The target is a helix-turn-helix transcriptional regulator from Clostridioides difficile.

Target sequence: NGYKRQHVLYAWRNNMEYKKQLFVDIGKRLKICRNELNLTQEEFAEILGISLTYYGQIERGMNGPSLEKILLLYLKLNIDPTYLITGKVFYNLDVDVLLENCQSDKKHAFEQLIKNAINLLK

Starting binder sequence: SERERRARRETVAQFRGFSPEDQAETARLSERALGSLARRIRRTRDPEERRILQGLYDILVAVIKASR

Co-folded model of the target and the binder:
Amino acid sequence: NGYKRQHVLYAWRNNMEYKKQLFVDIGKRLKICRNELNLTQEEFAEILGISLTYYGQIERGMNGPSLEKILLLYLKLNIDPTYLITGKVFYNLDVDVLLENCQSDKKHAFEQLIKNAINLLK
Amino acid sequence: SERERRARRETVAQFRGFSPEDQAETARLSERALGSLARRIRRTRDPEERRILQGLYDILVAVIKASR
């Protein structure tokens, strides 16, 4: 449905406004994620292997994180790249993440239940 | 809403069709998942995601109640 609005993405090809807004939005989402993790900007920068100054610029929207840093945010902090870039959250919940890596050799029935429940809620 | 009530009803019906062993494990895992869901609901800024996550939370509560 909303995905049929692809012409909006096409209109972004050469507008400096869209680039600046993208970086601002990413920075806001990073701040939200960092606050939920109870980490300082310095701690976040240390985890990402970048300077405090560079990380501060990213949060303020003056720069965008590189693809490598977006990957690190996912791998080290479980921050979803789709959320970071677009603000959208896909409703494809990973059962292992939901269970916080609880081990069970009998979770197939639970996985089926969750998948079907989400499809019905959509 | 009606969609959410139907999803809950159908999910509990599916649960009751599981073997007793699968019902017990599903209820146990549902209890573990509630905390993670609550945290995600508090963090999300997307109203549609919040609606889906809240619906799932309510469904798992119903599954746990059905298991008792």

All structures and binding outcomes described here are predicted by computation, and none is an experimental measurement.

## Mutant 1: Phe18Met and Ile52Val

The binder's Phe18, in a loop, rests against target Ala109 and Leu113, while its Ile52, in helix 3, touches target Tyr91 and Leu121. Together, Phe18Met and Ile52Val are computed to be neutral, so the starting sequence remains the working design. Met18 keeps both partners, and the shorter Val52 reaches only Leu121. The nonpolar contact with Tyr91 therefore seems to contribute little.

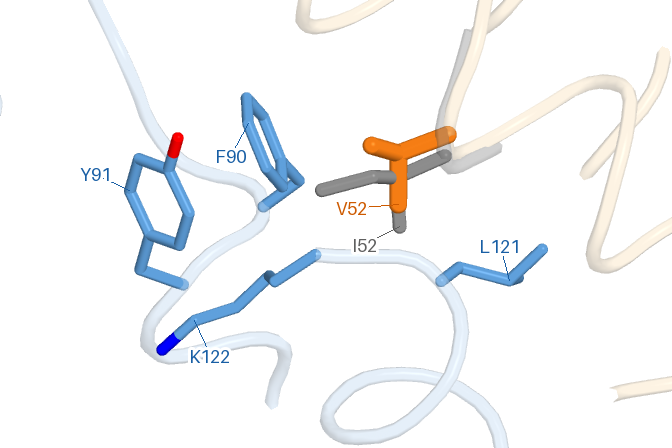
Ile52Val, with the old side chain in gray, the new one in orange, and target Phe90, Tyr91, Leu121 and Lys122 in blue. Dashes in these pictures mark polar contacts in a single prediction; some don't hold up in repeat predictions, and the text doesn't count them.

## Mutant 2: Thr26Met and Arg40Met

Both replacements lie in binder helix 2, where Thr26 contacts target Phe110 and Arg40 only grazes target Leu93. The pair is computed to be favorable and enters the working design.

Met26 lies against target Ala109 and Leu113, and Met40 against target Val89, Leu93 and Leu98. A salt bridge to target Lys106 also passes from binder Glu21 to Asp22. Flexible, nonpolar methionine probably covers these hydrophobic patches better than a short polar or a charged side chain, although neither replacement can be credited alone.

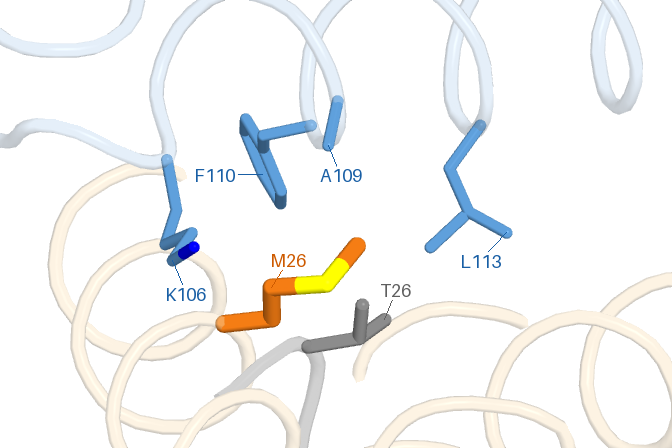
Thr26Met beside target Lys106, Ala109, Phe110 and Leu113.

## Mutant 3: Arg3Ile

In binder helix 1, Arg3 touches target Leu121 and Lys122 and forms a hydrogen bond to the Lys122 backbone. Arg3Ile makes no appreciable computed difference and is not kept. Isoleucine retains only the Leu121 contact, suggesting that the bond to the end of the target chain is dispensable.

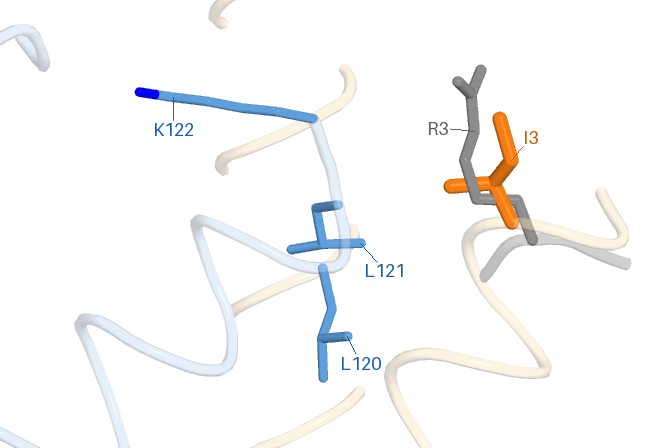
Arg3Ile near target Leu120, Leu121 and Lys122.

## Mutant 4: Ala33Val and Met40Phe

Two side chains in binder helix 2 grow: Ala33, which faces target Leu98 and Phe110, and Met40, which meets target Val89, Leu93 and Leu98. This combination is computed to be unfavorable and is discarded. Val33 gains no partner, Phe40 loses Leu93, and binder Arg32 loses its hold on target Leu99. Branched or rigid side chains may fit this surface less easily, but either replacement could be responsible.

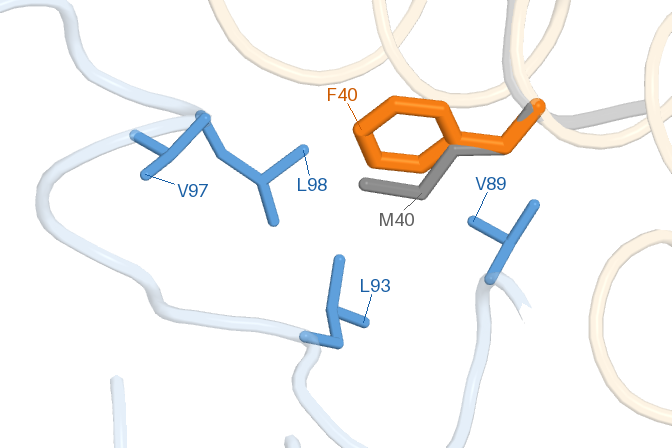
Met40Phe with target Val89, Leu93, Val97 and Leu98.

## Mutant 5: Arg32Ala

Arg32 of binder helix 2 touches target Leu99 and Cys102, donates a hydrogen bond to the Leu99 backbone and forms a salt bridge with target Glu100. Trimming it to alanine is computed to be neutral, and the working design stands. Ala32 keeps only Cys102, while binder Ser36 gains a hydrogen bond to Glu100. That bond may compensate, or the arginine's polar contacts may be worth little in competition with water.

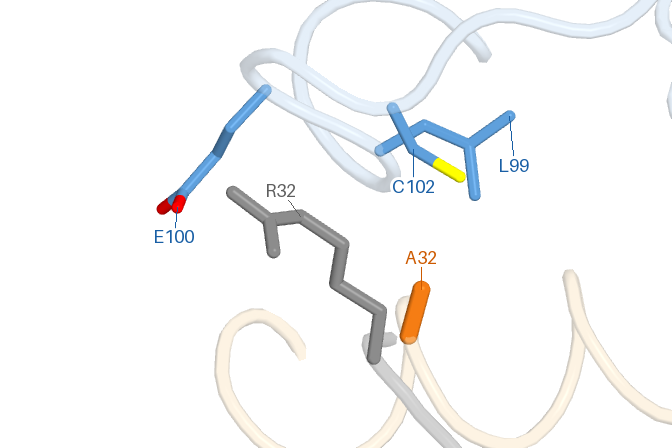
Arg32Ala beside target Leu99, Glu100 and Cys102.

## Mutant 6: Glu49His and Leu56Lys

These replacements alter binder helix 3, where Glu49 contacts target Phe90 and Leu56 sits against target Ile114 and Ile118. The computed effect is strongly unfavorable, and both are rejected. The mutant cannot be placed reliably on the target, so its contacts are unknown. Burying a charged lysine against two isoleucines is a plausible cause, though the histidine may contribute.

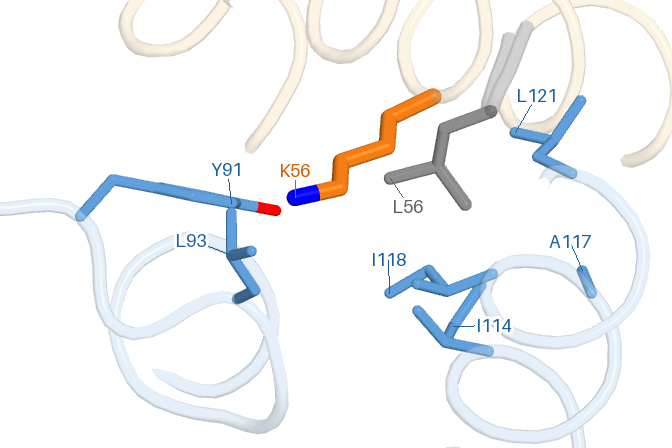
Leu56Lys with target residues including Ile114, Ala117, Ile118 and Leu121.

## Mutant 7: Arg32Gly and Ala33Val

Arg32Gly removes the binder side chain that reaches target Leu99, Glu100 and Cys102, and Ala33Val enlarges its neighbor facing target Leu98 and Phe110. The mutant is computed to be unfavorable and is set aside.

Gly32 makes no lasting contact, Val33 keeps the same partners, and binder Ser36 loses its hydrogen bond to the Leu98 backbone. Since alanine is tolerated at position 32, loss of the arginine is an unlikely explanation. Glycine may destabilize the helix, valine may crowd the interface, or both.

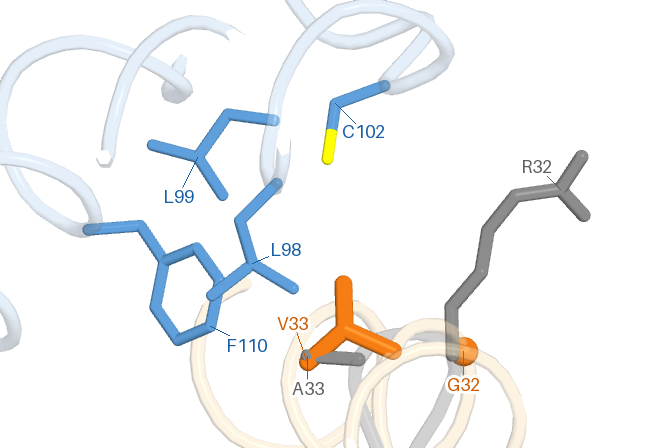
Ala33Val and Arg32Gly near target Leu98, Leu99, Cys102 and Phe110, with the old binder superimposed on the new pose.

## Mutant 8: Glu4Ala and Arg32Ala

Alanine replaces both Glu4, which touches target Leu121 from binder helix 1, and Arg32, which engages target Leu99, Glu100 and Cys102. Predicted binding is essentially unchanged, and neither replacement is adopted here. Ala4 scarcely reaches Leu121, Ala32 keeps Cys102, and binder Ser36 again bonds to Glu100. Comparison with mutant 5 suggests that Glu4 adds little.

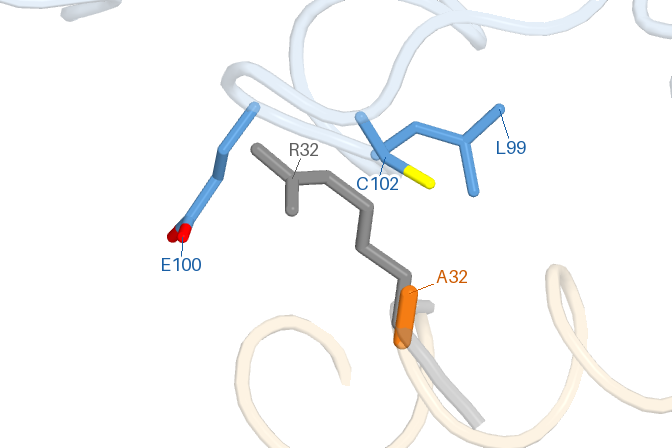
Arg32Ala in this double mutant, with target Leu99, Glu100 and Cys102.

## Mutant 9: Arg8Lys

Arg8, in binder helix 1, has no persistent contact with the target. Its replacement by lysine is computed to be neutral and is not retained. Lys8 finds no partner either, and preserving the charge away from the interface presumably disturbs little.

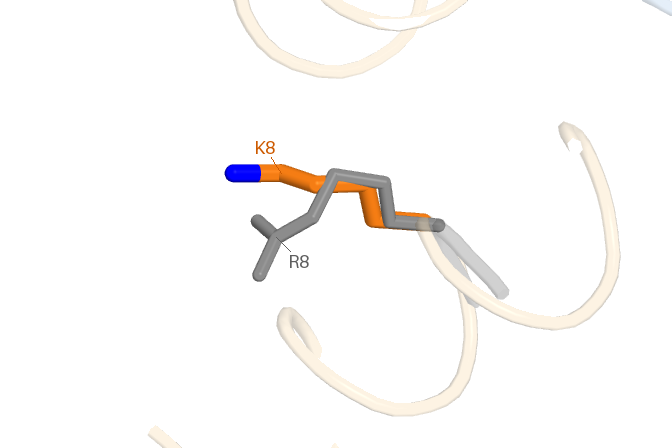
Arg8Lys, with no target residue near enough to be drawn.

## Mutant 10: Glu10Tyr and Ser36Ile

Glu10 in binder helix 1 touches target Leu120, while Ser36 in helix 2 lies against target Leu98 and bonds to its backbone. Glu10Tyr with Ser36Ile is computed to be unfavorable, leaving the working design as it is.

Tyr10 still meets Leu120. Ile36 touches target Val97 and Leu98 but has no hydroxyl for the hydrogen bond, and binder Leu29 loses target Leu99. The added nonpolar contact may not repay the lost bond, although the tyrosine's effect cannot be separated.

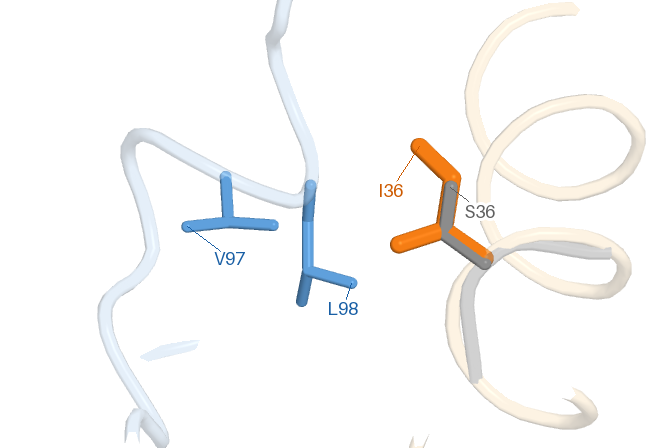
Ser36Ile beside target Val97 and Leu98, with the old binder overlaid on the new pose.

## Mutant 11: Arg32Ala and Ile52Asn

Arg32Ala again shortens the binder residue touching target Leu99, Glu100 and Cys102. Ile52Asn introduces an amide in helix 3, where the isoleucine now contacts target Phe90 and Leu121. The computed result is favorable, and both replacements join the two methionines in the working design.

Ala32 keeps Cys102, and binder Ser36 bonds to Glu100. Asn52 stays against Phe90 and forms a hydrogen bond with target Tyr91. Because Arg32Ala alone is neutral, the gain points to Asn52, at least in this pairing. Its amide probably suits the tyrosine's polar group, to which neither isoleucine nor valine can bond.

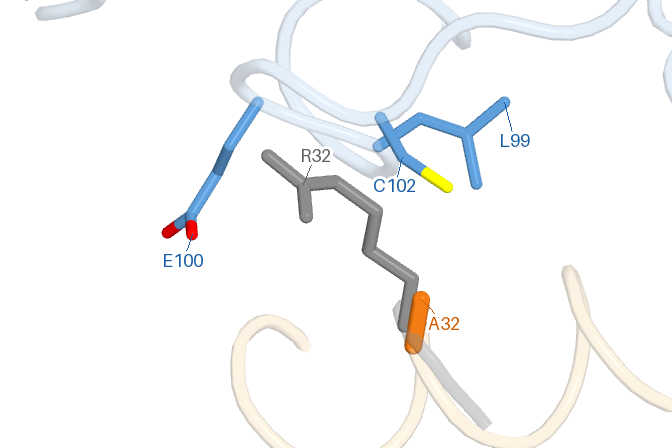
Arg32Ala, one of the two replacements, with target Leu99, Glu100 and Cys102.

## Mutant 12: Ser30Ala and Arg43Ser

In binder helix 2, Ser30 brushes target Phe110, and Arg43 lies against target Tyr83 while forming a salt bridge with target Glu36. Ser30Ala and Arg43Ser together are computed to be unfavorable and are dropped. Ala30 makes fuller contact with Phe110, and Ser43 touches target Ile32 and bonds to Tyr83. The salt bridge is gone, however, and its loss may outweigh these gains.

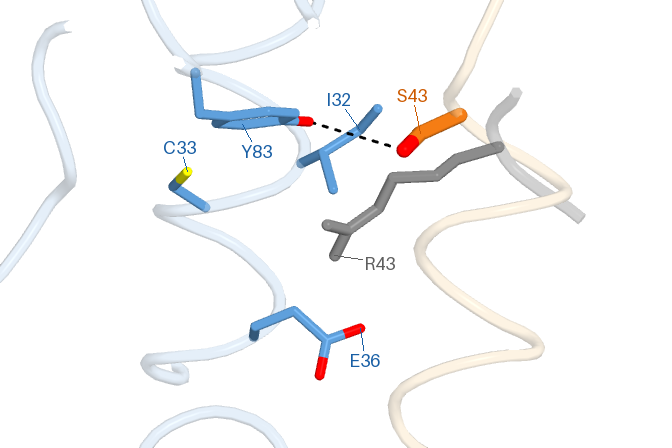
Arg43Ser with target Ile32, Cys33, Glu36 and Tyr83.

## Mutant 13: Arg43Lys and Ile59Met

Arg43Lys preserves the binder's positive charge beside target Glu36 and Tyr83. Ile59Met changes a helix 3 residue that touches target Ala117 and Leu121. This pair is computed to be unfavorable and is not carried forward.

Lys43 keeps the salt bridge and Tyr83 and adds target Ile32, while Met59 keeps both partners. These contacts do not explain the result. Side-chain shape may matter at either position.

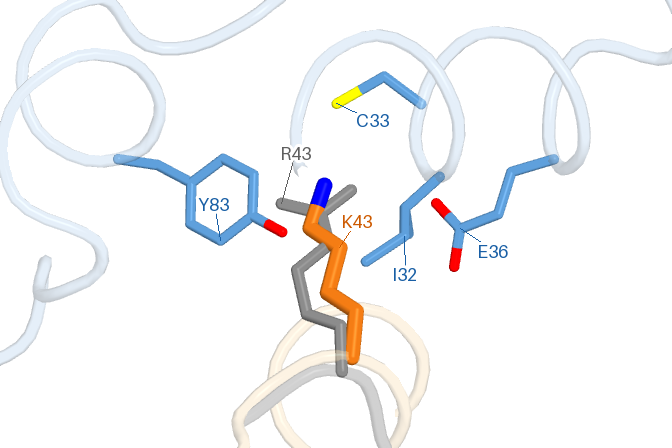
Arg43Lys near target Ile32, Cys33, Glu36 and Tyr83.

## Mutant 14: Asp22Leu

Asp22, early in binder helix 2, rests against target Lys106 and forms a salt bridge with it. Asp22Leu is computed to be favorable and becomes part of the working design.

Leu22 still touches Lys106, without the charge pairing. Binder Phe18 also regains target Leu113, and binder Ala33 regains target Phe110. A lysine offers a hydrocarbon stem as well as a charged tip, so leucine may gain more by covering that stem than aspartate does from a salt bridge that requires shedding water.

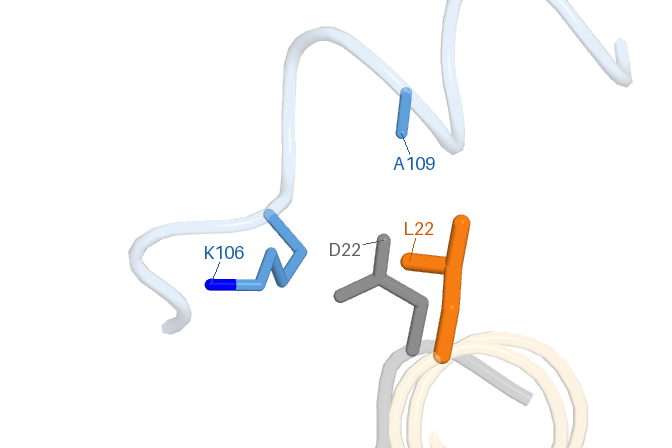
Asp22Leu beside target Lys106 and Ala109.

## Mutant 15: Gly55Pro

Gly55 lies within binder helix 3, in marginal contact with target Leu121. Proline here is computed to be strongly unfavorable, so glycine stays. Pro55 makes fuller contact with Leu121, but binder Met26 loses target Leu113. Proline lacks the backbone amide hydrogen needed for helical hydrogen bonding, and distortion of the helix probably costs more than the local contact supplies.

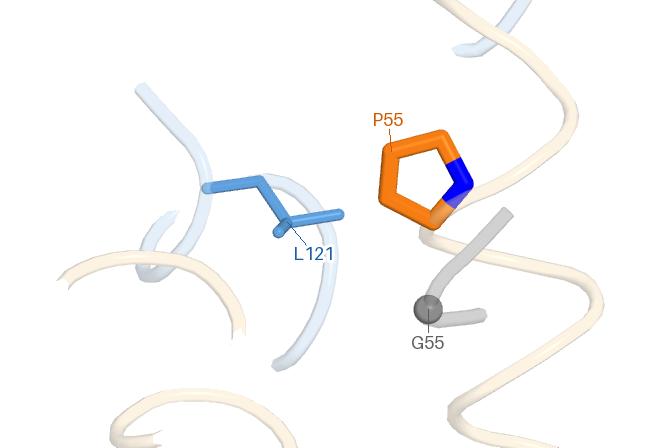
Gly55Pro next to target Leu121.

## Mutant 16: Ala33Tyr and Arg39Leu

On binder helix 2, Ala33 faces target Leu98 and Phe110, while Arg39 touches target Glu36 and forms a salt bridge with target Glu100. The two replacements are computed to be highly unfavorable, and neither is kept.

The binder shifts on the target. Tyr33 meets target Phe110 and Ile114 but leaves Leu98, and Leu39 has no stable partner. The aromatic ring is probably too large for the space, and the lost salt bridge may add to the penalty.

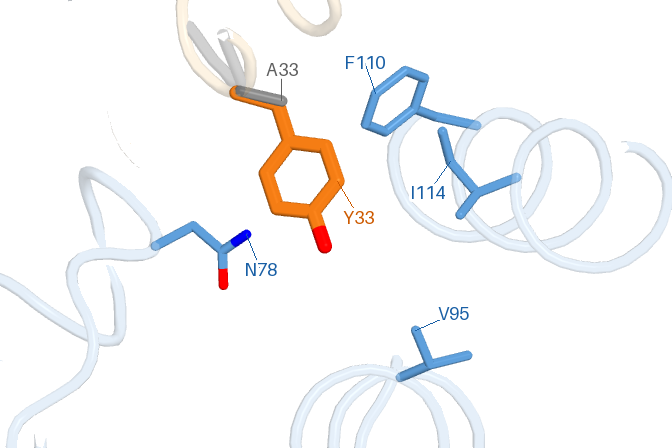
Ala33Tyr with target Asn78, Val95, Phe110 and Ile114, the old binder being superimposed on the new pose.

## Mutant 17: Glu48Met and Glu49Gln

Two negative charges are removed near the start of binder helix 3. Glu48 only skims target Tyr91, whereas Glu49 touches target Lys88 and Phe90 and forms hydrogen bonds to the backbone of target Val89 and Phe90. By a wide margin, the mutant is computed to be unfavorable, and it is discarded.

Gln49 hardly reaches that loop, Met48 lies against target Ile32, Cys33 and Tyr83, and binder Arg43 loses target Ile32 and its salt bridge to target Glu36. Glutamine may accept backbone hydrogen bonds less well than a carboxylate, while methionine may compete for the site of Arg43.

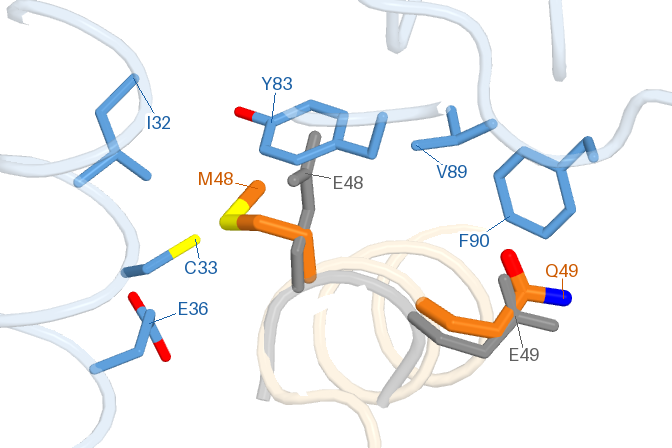
Glu49Gln and Glu48Met with target Ile32, Cys33, Glu36, Tyr83, Val89 and Phe90, the old binder being overlaid on the new pose.

## Mutant 18: Phe18Leu and Ala33Ile

Phe18Leu shortens the binder loop residue touching target Leu113, and Ala33Ile adds bulk opposite target Leu98 and Phe110. The computed outcome is strongly unfavorable, and the working design is unchanged.

Leu18 loses steady contact. Ile33 adds target Leu99, but binder Leu37 loses Leu98 and binder Gln14 loses Leu113. Every mutant that enlarges position 33 is predicted to bind worse, which suggests crowding, although each carries a second replacement.

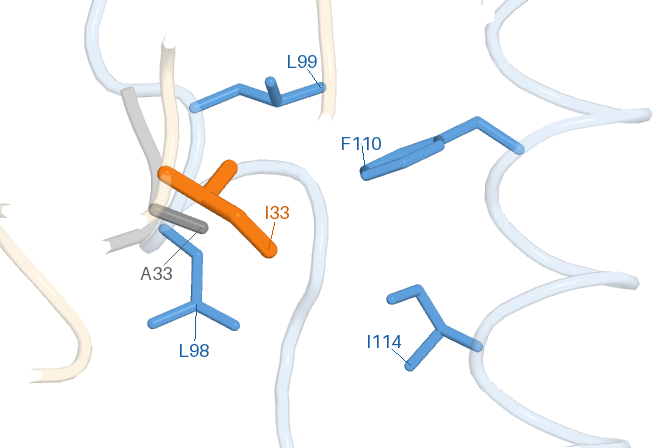
Ala33Ile among target Leu98, Leu99, Phe110 and Ile114.

## The final design

The best design is mutant 14, which carries Asp22Leu, Thr26Met, Arg32Ala, Arg40Met and Ile52Asn. Its binding is computed to be far more favorable than that of the starting design.

Final binder sequence: SERERRARRETVAQFRGFSPELQAEMARLSEAALGSLARMIRRTRDPEERRNLQGLYDILVAVIKASR

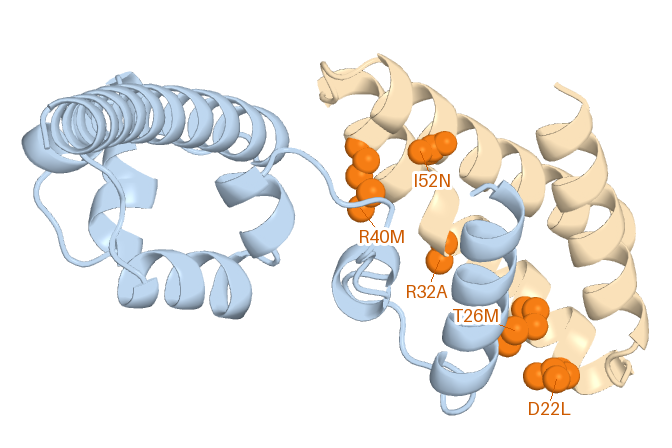
The final complex, with the target in pale blue, the binder in pale orange, and side chains that differ from the start as orange spheres.

The predictions favor a binder that covers the target's hydrophobic surface with nonpolar side chains of suitable size. Binder Met26 and Leu29 together cover target Leu99, Ala109, Phe110 and Leu113, while binder Leu37 and Met40 meet target Leu98 and Leu93. From helix 3, Leu56, Ile59 and Leu60 cover target Ile114, Ala117 and Leu121. Leucine at binder position 22 is preferred to aspartate, even beside target Lys106.

Around this core, the predictions favor particular polar groups: a hydroxyl at binder position 36 for the target Leu98 backbone, arginines at 39 and 43 for target Glu100 and Glu36, and glutamate at 49 for the backbone of target Val89 and Phe90. These preferences are inferred from paired replacements. Asparagine is favored at binder position 52, although its bond to target Tyr91 does not persist in the final model. Binder positions 3, 4 and 8 tolerate the replacements tried, and alanine suffices at 32.

The changes to avoid in the binder, as far as the predictions show, are proline within helix 3 and, with less certainty, a charge at position 56, glycine at 32, a rigid ring at 40 and anything larger than alanine at 33.